Target, serine acetyltransferase from Gordonibacter pamelaeae: MLRKYGLEIPAAATIGGGLYLGHAFNITVNPAAVIGRNCNLHKGVTIGQENRGKRKGAPRIGDRVWIGANSTVVGNVSIGTDVLIAPNSYVNCDVPSHSIVLGSPCKIIPRANATEGYINSRV

Starting minibinder: MYVKVIYKDGSEKIISPEEVREYAKDPNVVKLVFYDDKGEPSIMRLADPNQNREQVDIYLKAYEQ

Modelled complex:
Amino acid sequence: MLRKYGLEIPAAATIGGGLYLGHAFNITVNPAAVIGRNCNLHKGVTIGQENRGKRKGAPRIGDRVWIGANSTVVGNVSIGTDVLIAPNSYVNCDVPSHSIVLGSPCKIIPRANATEGYINSRV
Amino acid sequence: MYVKVIYKDGSEKIISPEEVREYAKDPNVVKLVFYDDKGEPSIMRLADPNQNREQVDIYLKAYEQ
């Protein structure tokens, strides 16, 4: 059974205002994750920790990050501001601000205003 | 950039970026593979129609110019 709506967003997670959950189903956020303002998370998204190695820890995600359906962001990585992560992406590395991220393994493409037209923002 | 279409039967076809939206709607297509100017692939796996539309839009935005 989904936990009612399949959401696992713990109180311990640090999340900025304006979070949007598109089809809030099967979304999991690690308690140690940090998520900035006006982020959009879609169905099947996992923001998870890494238990070993150089990326041990959980992600720090900036403002205006759009994370497409069924994508995974894992480990002690920094995701900047204005980052558009395509559906079905696997992100285990740092992503600069103003980027589009594609695929598994992910490709990072610099793009000014990457999230323009995608973010449902209130703040 | 060029795009390779991969069908359910394993056959392949090279298409132009302008044709991507057409092929993403074809029920016999399982993936579109986008190759950059260095020949590095990004694999777009087709799913449901709404996700496919979002993926196509984002991939084309990324490879635009």

All structures and binding effects here are model predictions, and experiments might show otherwise.

## Mutant 1: Q51->R and A62->I

Computed binding falls sharply against the starting design, which remains the incumbent, the best so far. Binder loop residue Q51 had rested on target P87 and hydrogen-bonded to N88. A62, in the second helix, had nestled against target I100 and L102, with a backbone hydrogen bond to R111. The mutant has no reliable placement; isoleucine may crowd the alanine's site, but the swaps are not separated.

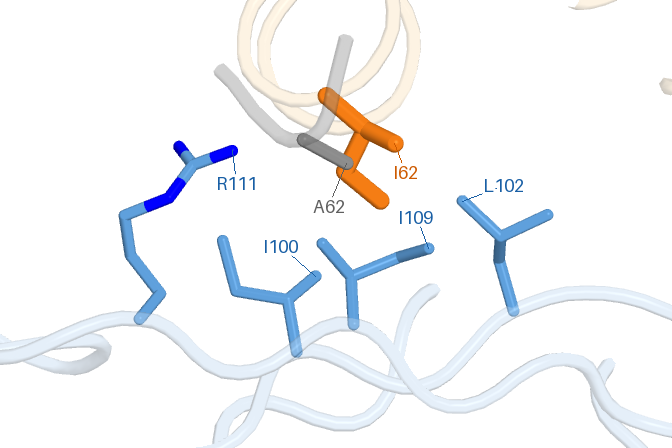
A62->I near target I100, L102 and R111, with the old side chain gray, the new one orange and target residues blue. The close-ups each come from a single predicted structure, whose polar contacts are dashed; the discussion ignores those that don't recur across predictions.

## Mutant 2: D57->G and K61->Q

Predicted binding goes down. Helix position 57 only grazes target Y118 either way. Q61 keeps the lysine's contact with target I100 and backbone bond to R111 but loses L84 and A114, while binder A62 leaves target L102. The shorter side chain may cover less nonpolar surface, and glycine may loosen the helix.

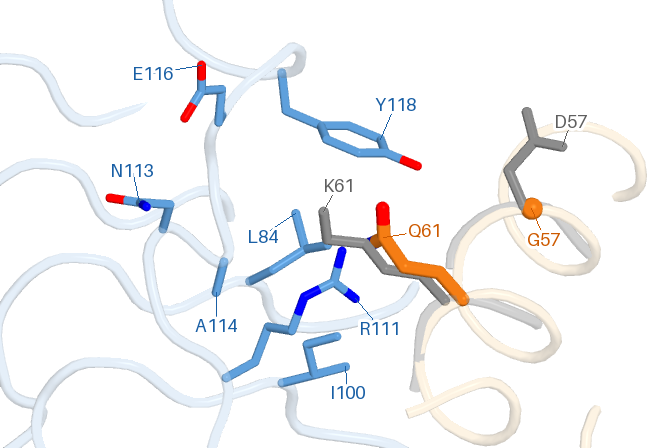
K61->Q and D57->G beside target L84, I100, R111, A114 and Y118.

## Mutant 3: E40->I and A62->V

The pair brings a large drop in computed binding. E40, on the binder's fourth strand, had only brushed target K107. No dependable pose emerges, and a branched residue at 62 again suggests crowding against target I100 and L102.

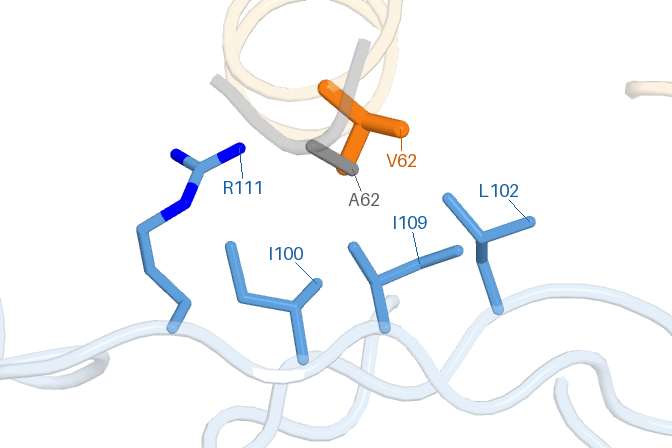
A62->V with target I100, L102, I109 and R111.

## Mutant 4: S16->T and E64->L

Computed binding is essentially unchanged, and neither swap is kept. Binder loop position 16 and helix position 64 have no lasting target contact before or after, which probably explains their tolerance.

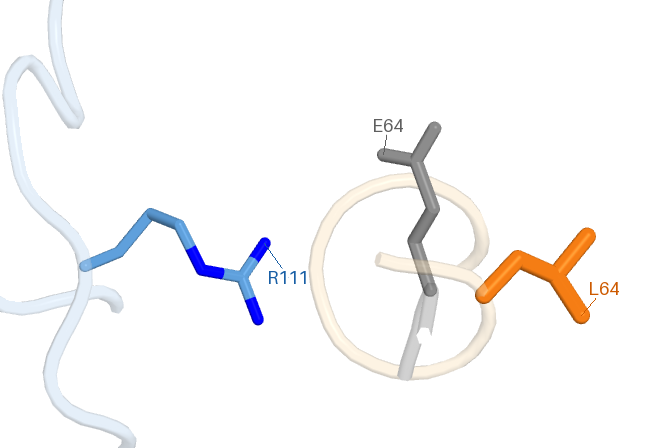
E64->L near target R111.

## Mutant 5: P41->K and P49->K

Computed binding goes up, and both lysines enter the incumbent. Neither proline had a steady target contact. K41, on the fourth strand, just reaches target K107, while loop residue K49 stays clear. Binder S42 now lies against target L102 and K107, so removing the neighboring proline may let the strand settle closer, although neither swap can be credited alone.

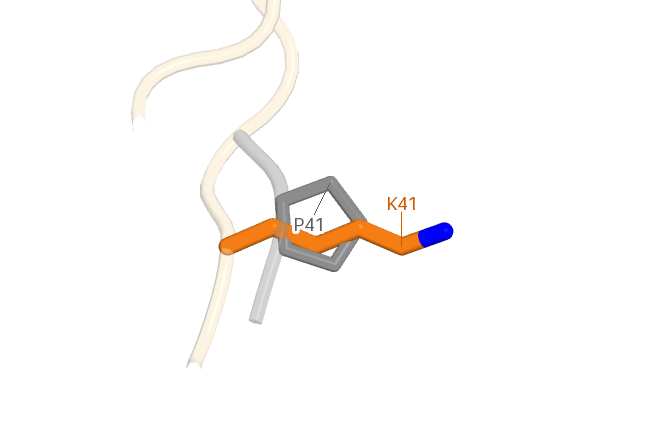
P41->K, with no target residue near enough to draw.

## Mutant 6: E54->W and A62->S

Modelled binding drops steeply. Binder helix residue E54 had leaned on target W66, and the mutant cannot be placed with confidence. Tryptophan may be too bulky there, while serine brings a polar hydroxyl to nonpolar target I100 and L102.

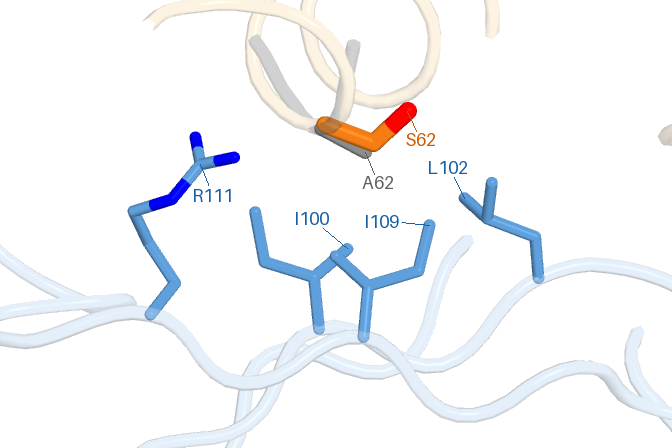
A62->S beside target I100, L102, I109 and R111.

## Mutant 7: A62->E and Y63->D

Computed binding goes far down. Binder A62 had covered target I100 and L102, and its helix neighbor Y63 covered L102 and I109. The new pose is uncertain, but burying carboxylates against these hydrocarbon side chains would be costly.

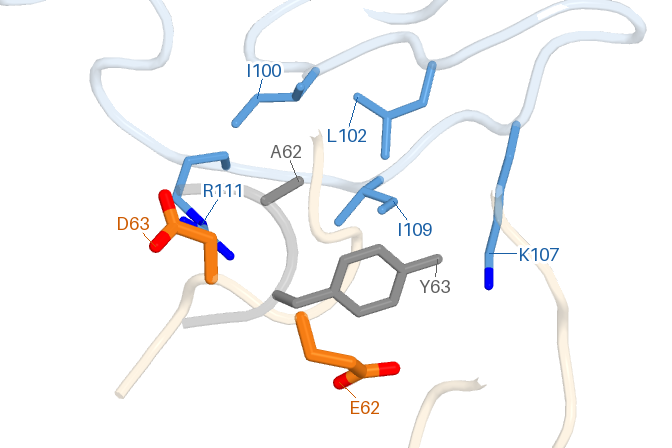
Y63->D and A62->E, overlaid on the earlier design's pose, near target I100, L102 and I109.

## Mutant 8: E54->T and A62->S

Predicted binding declines. T54 still meets target W66, and S62 meets I100 and L102 but lacks the backbone bond to R111. Binder Y63 loses target L102 and I109, while Y59 gains A86. Mutant 6 differs only at 54 and fares worse, so threonine appears to suit that site better than tryptophan.

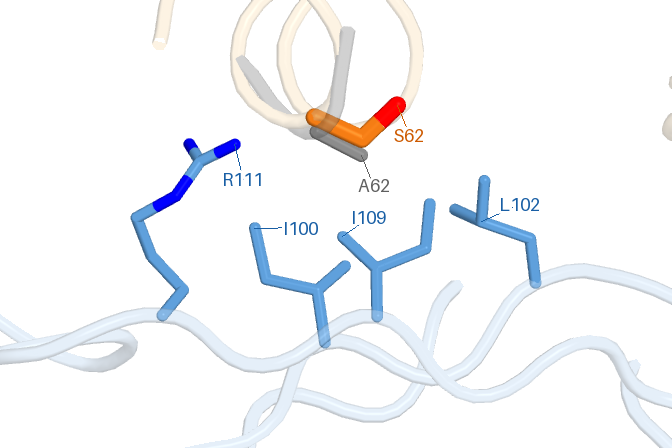
A62->S among target I100, L102, I109 and R111.

## Mutant 9: Q55->H and E64->H

A large loss of computed binding follows. In the binder helix, H55 touches target P87 as glutamine did, and H64 gives up a marginal contact with R111. Binder S42 parts from target L102 and K107, and Q51 from P87. The ring at 55 may shift the binder, but these changes do not clearly explain so large a loss.

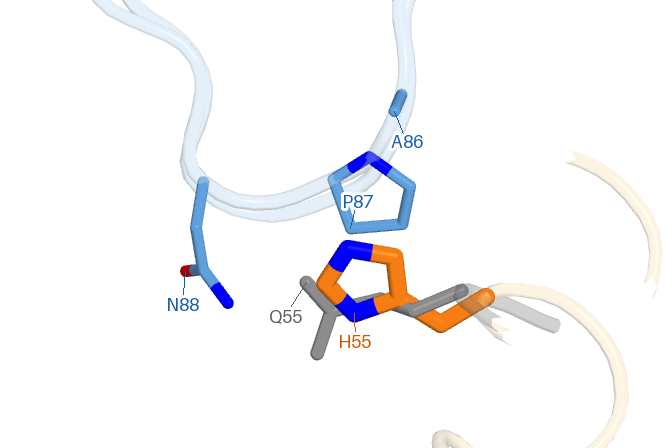
Q55->H next to target A86, P87 and N88.

## Mutant 10: D57->E and K61->V

Computed binding falls heavily, with no trustworthy pose. Binder D57 had merely skimmed target Y118, whereas K61 stretched across L84, I100 and A114. Valine lacks that reach and is less suited to a helix, making it the likelier cause.

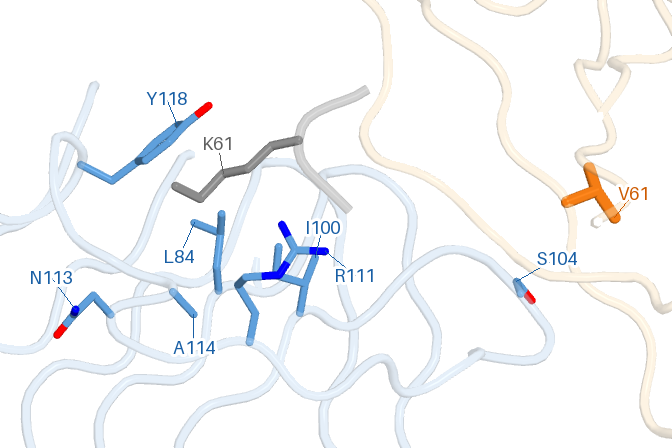
K61->V, superimposed on the earlier design's pose, with target L84, I100, R111 and A114.

## Mutant 11: K41->Q and S42->D

Modelled binding goes down sharply. Q41 loses the faint contact with target K107, while D42 stays on L102 and forms a salt bridge with K107. Binder Y59 loses its hydrogen bond to the target G103 backbone, K61 leaves L84, and Y63 leaves L102. A charge beside the leucine may disturb more packing than the salt bridge repays.

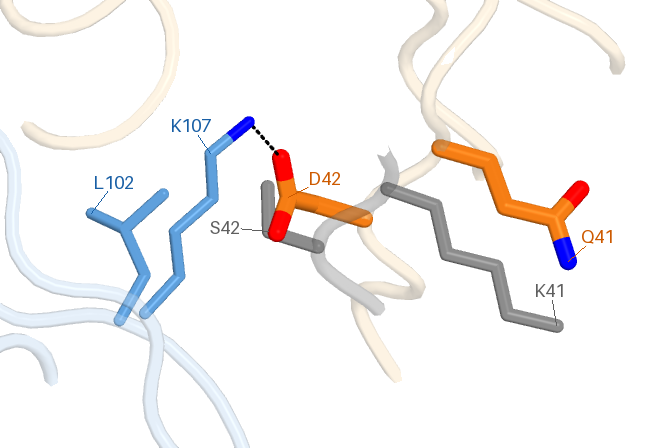
S42->D and K41->Q near target L102 and K107.

## Mutant 12: R45->Q and D48->A

Computed binding decreases. Binder strand residue R45 had hydrogen-bonded to the target S104 backbone, and loop residue D48 had paired with target K43. Both links vanish, as do binder Q51's contacts with target P87 and N88. Glutamine is probably too short to stand in for arginine, and alanine cannot form a salt bridge.

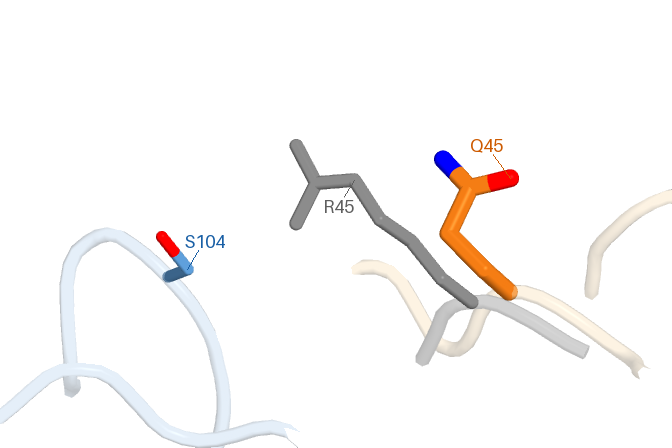
R45->Q beside target S104.

## Mutant 13: E54->Q and D57->F

Predicted binding is much weaker. Binder E54 had lain on target W66, with D57 at the edge of Y118. Phenylalanine could crowd that edge, or the lost negative charges could matter; without a reliable pose the cause stays open.

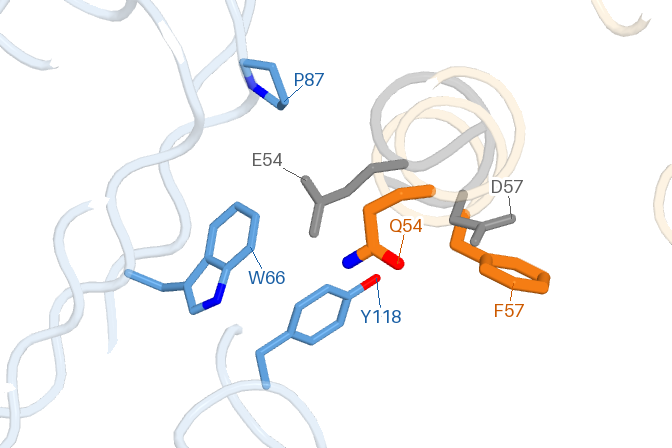
E54->Q and D57->F with target W66, P87 and Y118.

## Mutant 14: E40->Y and Q51->T

Computed binding holds about level, and the incumbent stays. Position 40 trades a backbone hydrogen bond to target K107 for a glancing contact, and binder S42 also leaves K107. T51 keeps target P87 but drops the bond to N88. These contacts appear dispensable.

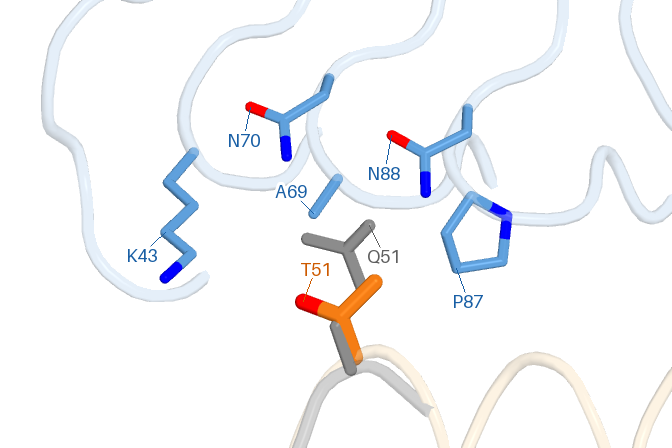
Q51->T near target K43, N70, P87 and N88.

## Mutant 15: E40->Y and Y59->V

Computed binding plunges, leaving no credible pose. Binder E40 had bonded to target K107 through the backbone, and helix residue Y59 had covered L102 and bonded to the G103 backbone. Since mutant 14 tolerates E40->Y, losing the aromatic ring at 59 is the probable cause.

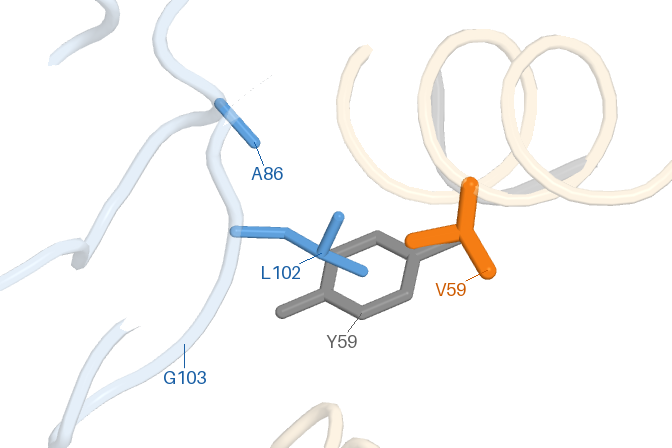
Y59->V beside target A86, L102 and G103.

## Mutant 16: Q51->D and E64->F

Computed binding rises, and both swaps are carried forward. D51 abandons target P87 and N88, and F64 loses the slight contact with R111. Binder S42 also leaves target L102 and K107, and A62 leaves L102. The contacts do not account for this gain.

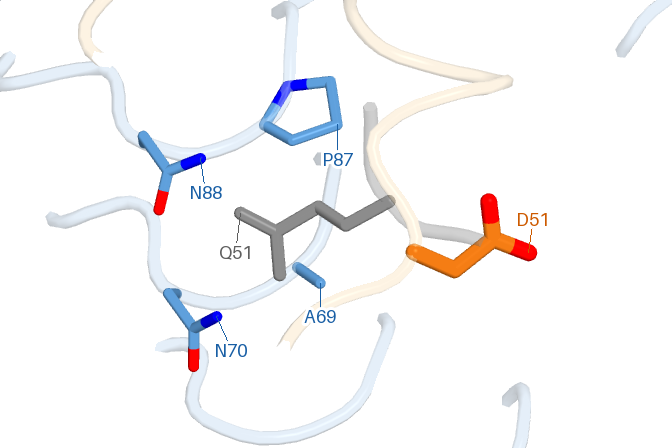
Q51->D near target A69, N70, P87 and N88.

## Mutant 17: Q55->E and Y59->F

Predicted binding goes up, and the mutant becomes the incumbent. Like glutamine, E55 rests on target P87 and hydrogen-bonds to N88. F59 stays on target L102 and lies against G103 instead of bonding to it, suggesting that the ring matters more than the hydroxyl. Binder Y63 leaves target L102, but I43 gains a backbone-to-backbone hydrogen bond with target S104, and R45 bonds to that serine's backbone and side chain. Closer strand pairing may underlie the gain, which cannot be assigned to either swap.

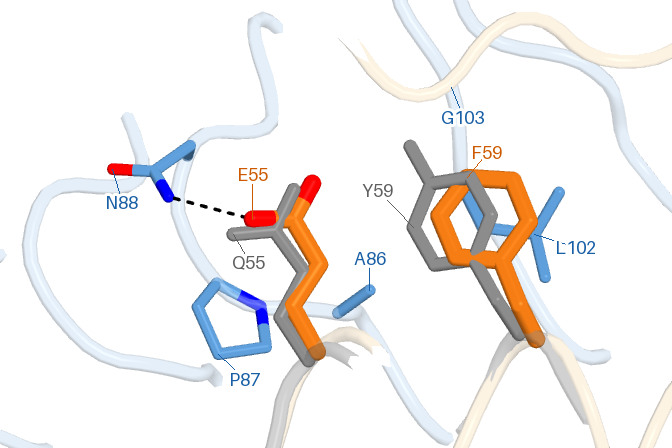
Y59->F and Q55->E with target P87, N88, L102 and G103.

## Final design

Mutant 17 is the best overall, with a confidently modelled interface and computed binding far above the start. It carries P41->K, P49->K, Q51->D, Q55->E, Y59->F and E64->F.

Final sequence: MYVKVIYKDGSEKIISPEEVREYAKDPNVVKLVFYDDKGEKSIMRLADKNDNREEVDIFLKAYFQ

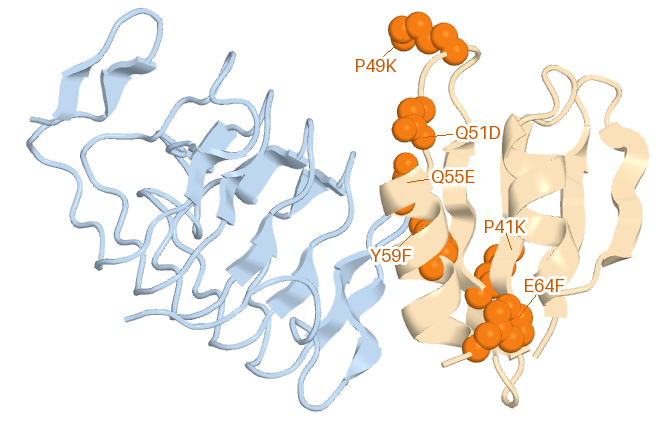
The final complex, with the target pale blue, the binder pale orange and side chains changed from the start as orange spheres.

The predictions favor a helix laid across the target's nonpolar strands. Binder I58, never varied, covers target W66, L84, A86 and Y118. Position 59 favors an aromatic ring over target L102 and G103, and 61 a long side chain across L84 and I100, as lysine provides despite the nearby positive R111. Alanine suits 62, against target I100 and with its backbone bonded to R111, while Y63 covers I109. At the margins, glutamates at 54 and 55 meet target W66, P87 and N88, and strand residues I43 and R45 hydrogen-bond to S104.

Because swaps come in pairs, individual preferences remain inferences. The predictions argue against larger or polar residues at 62, shorter ones at 59 or 61, bulky rings at 54, 55 or 57, removing R45 and D48 together, and carboxylates beside target L102, even when they gain a salt bridge.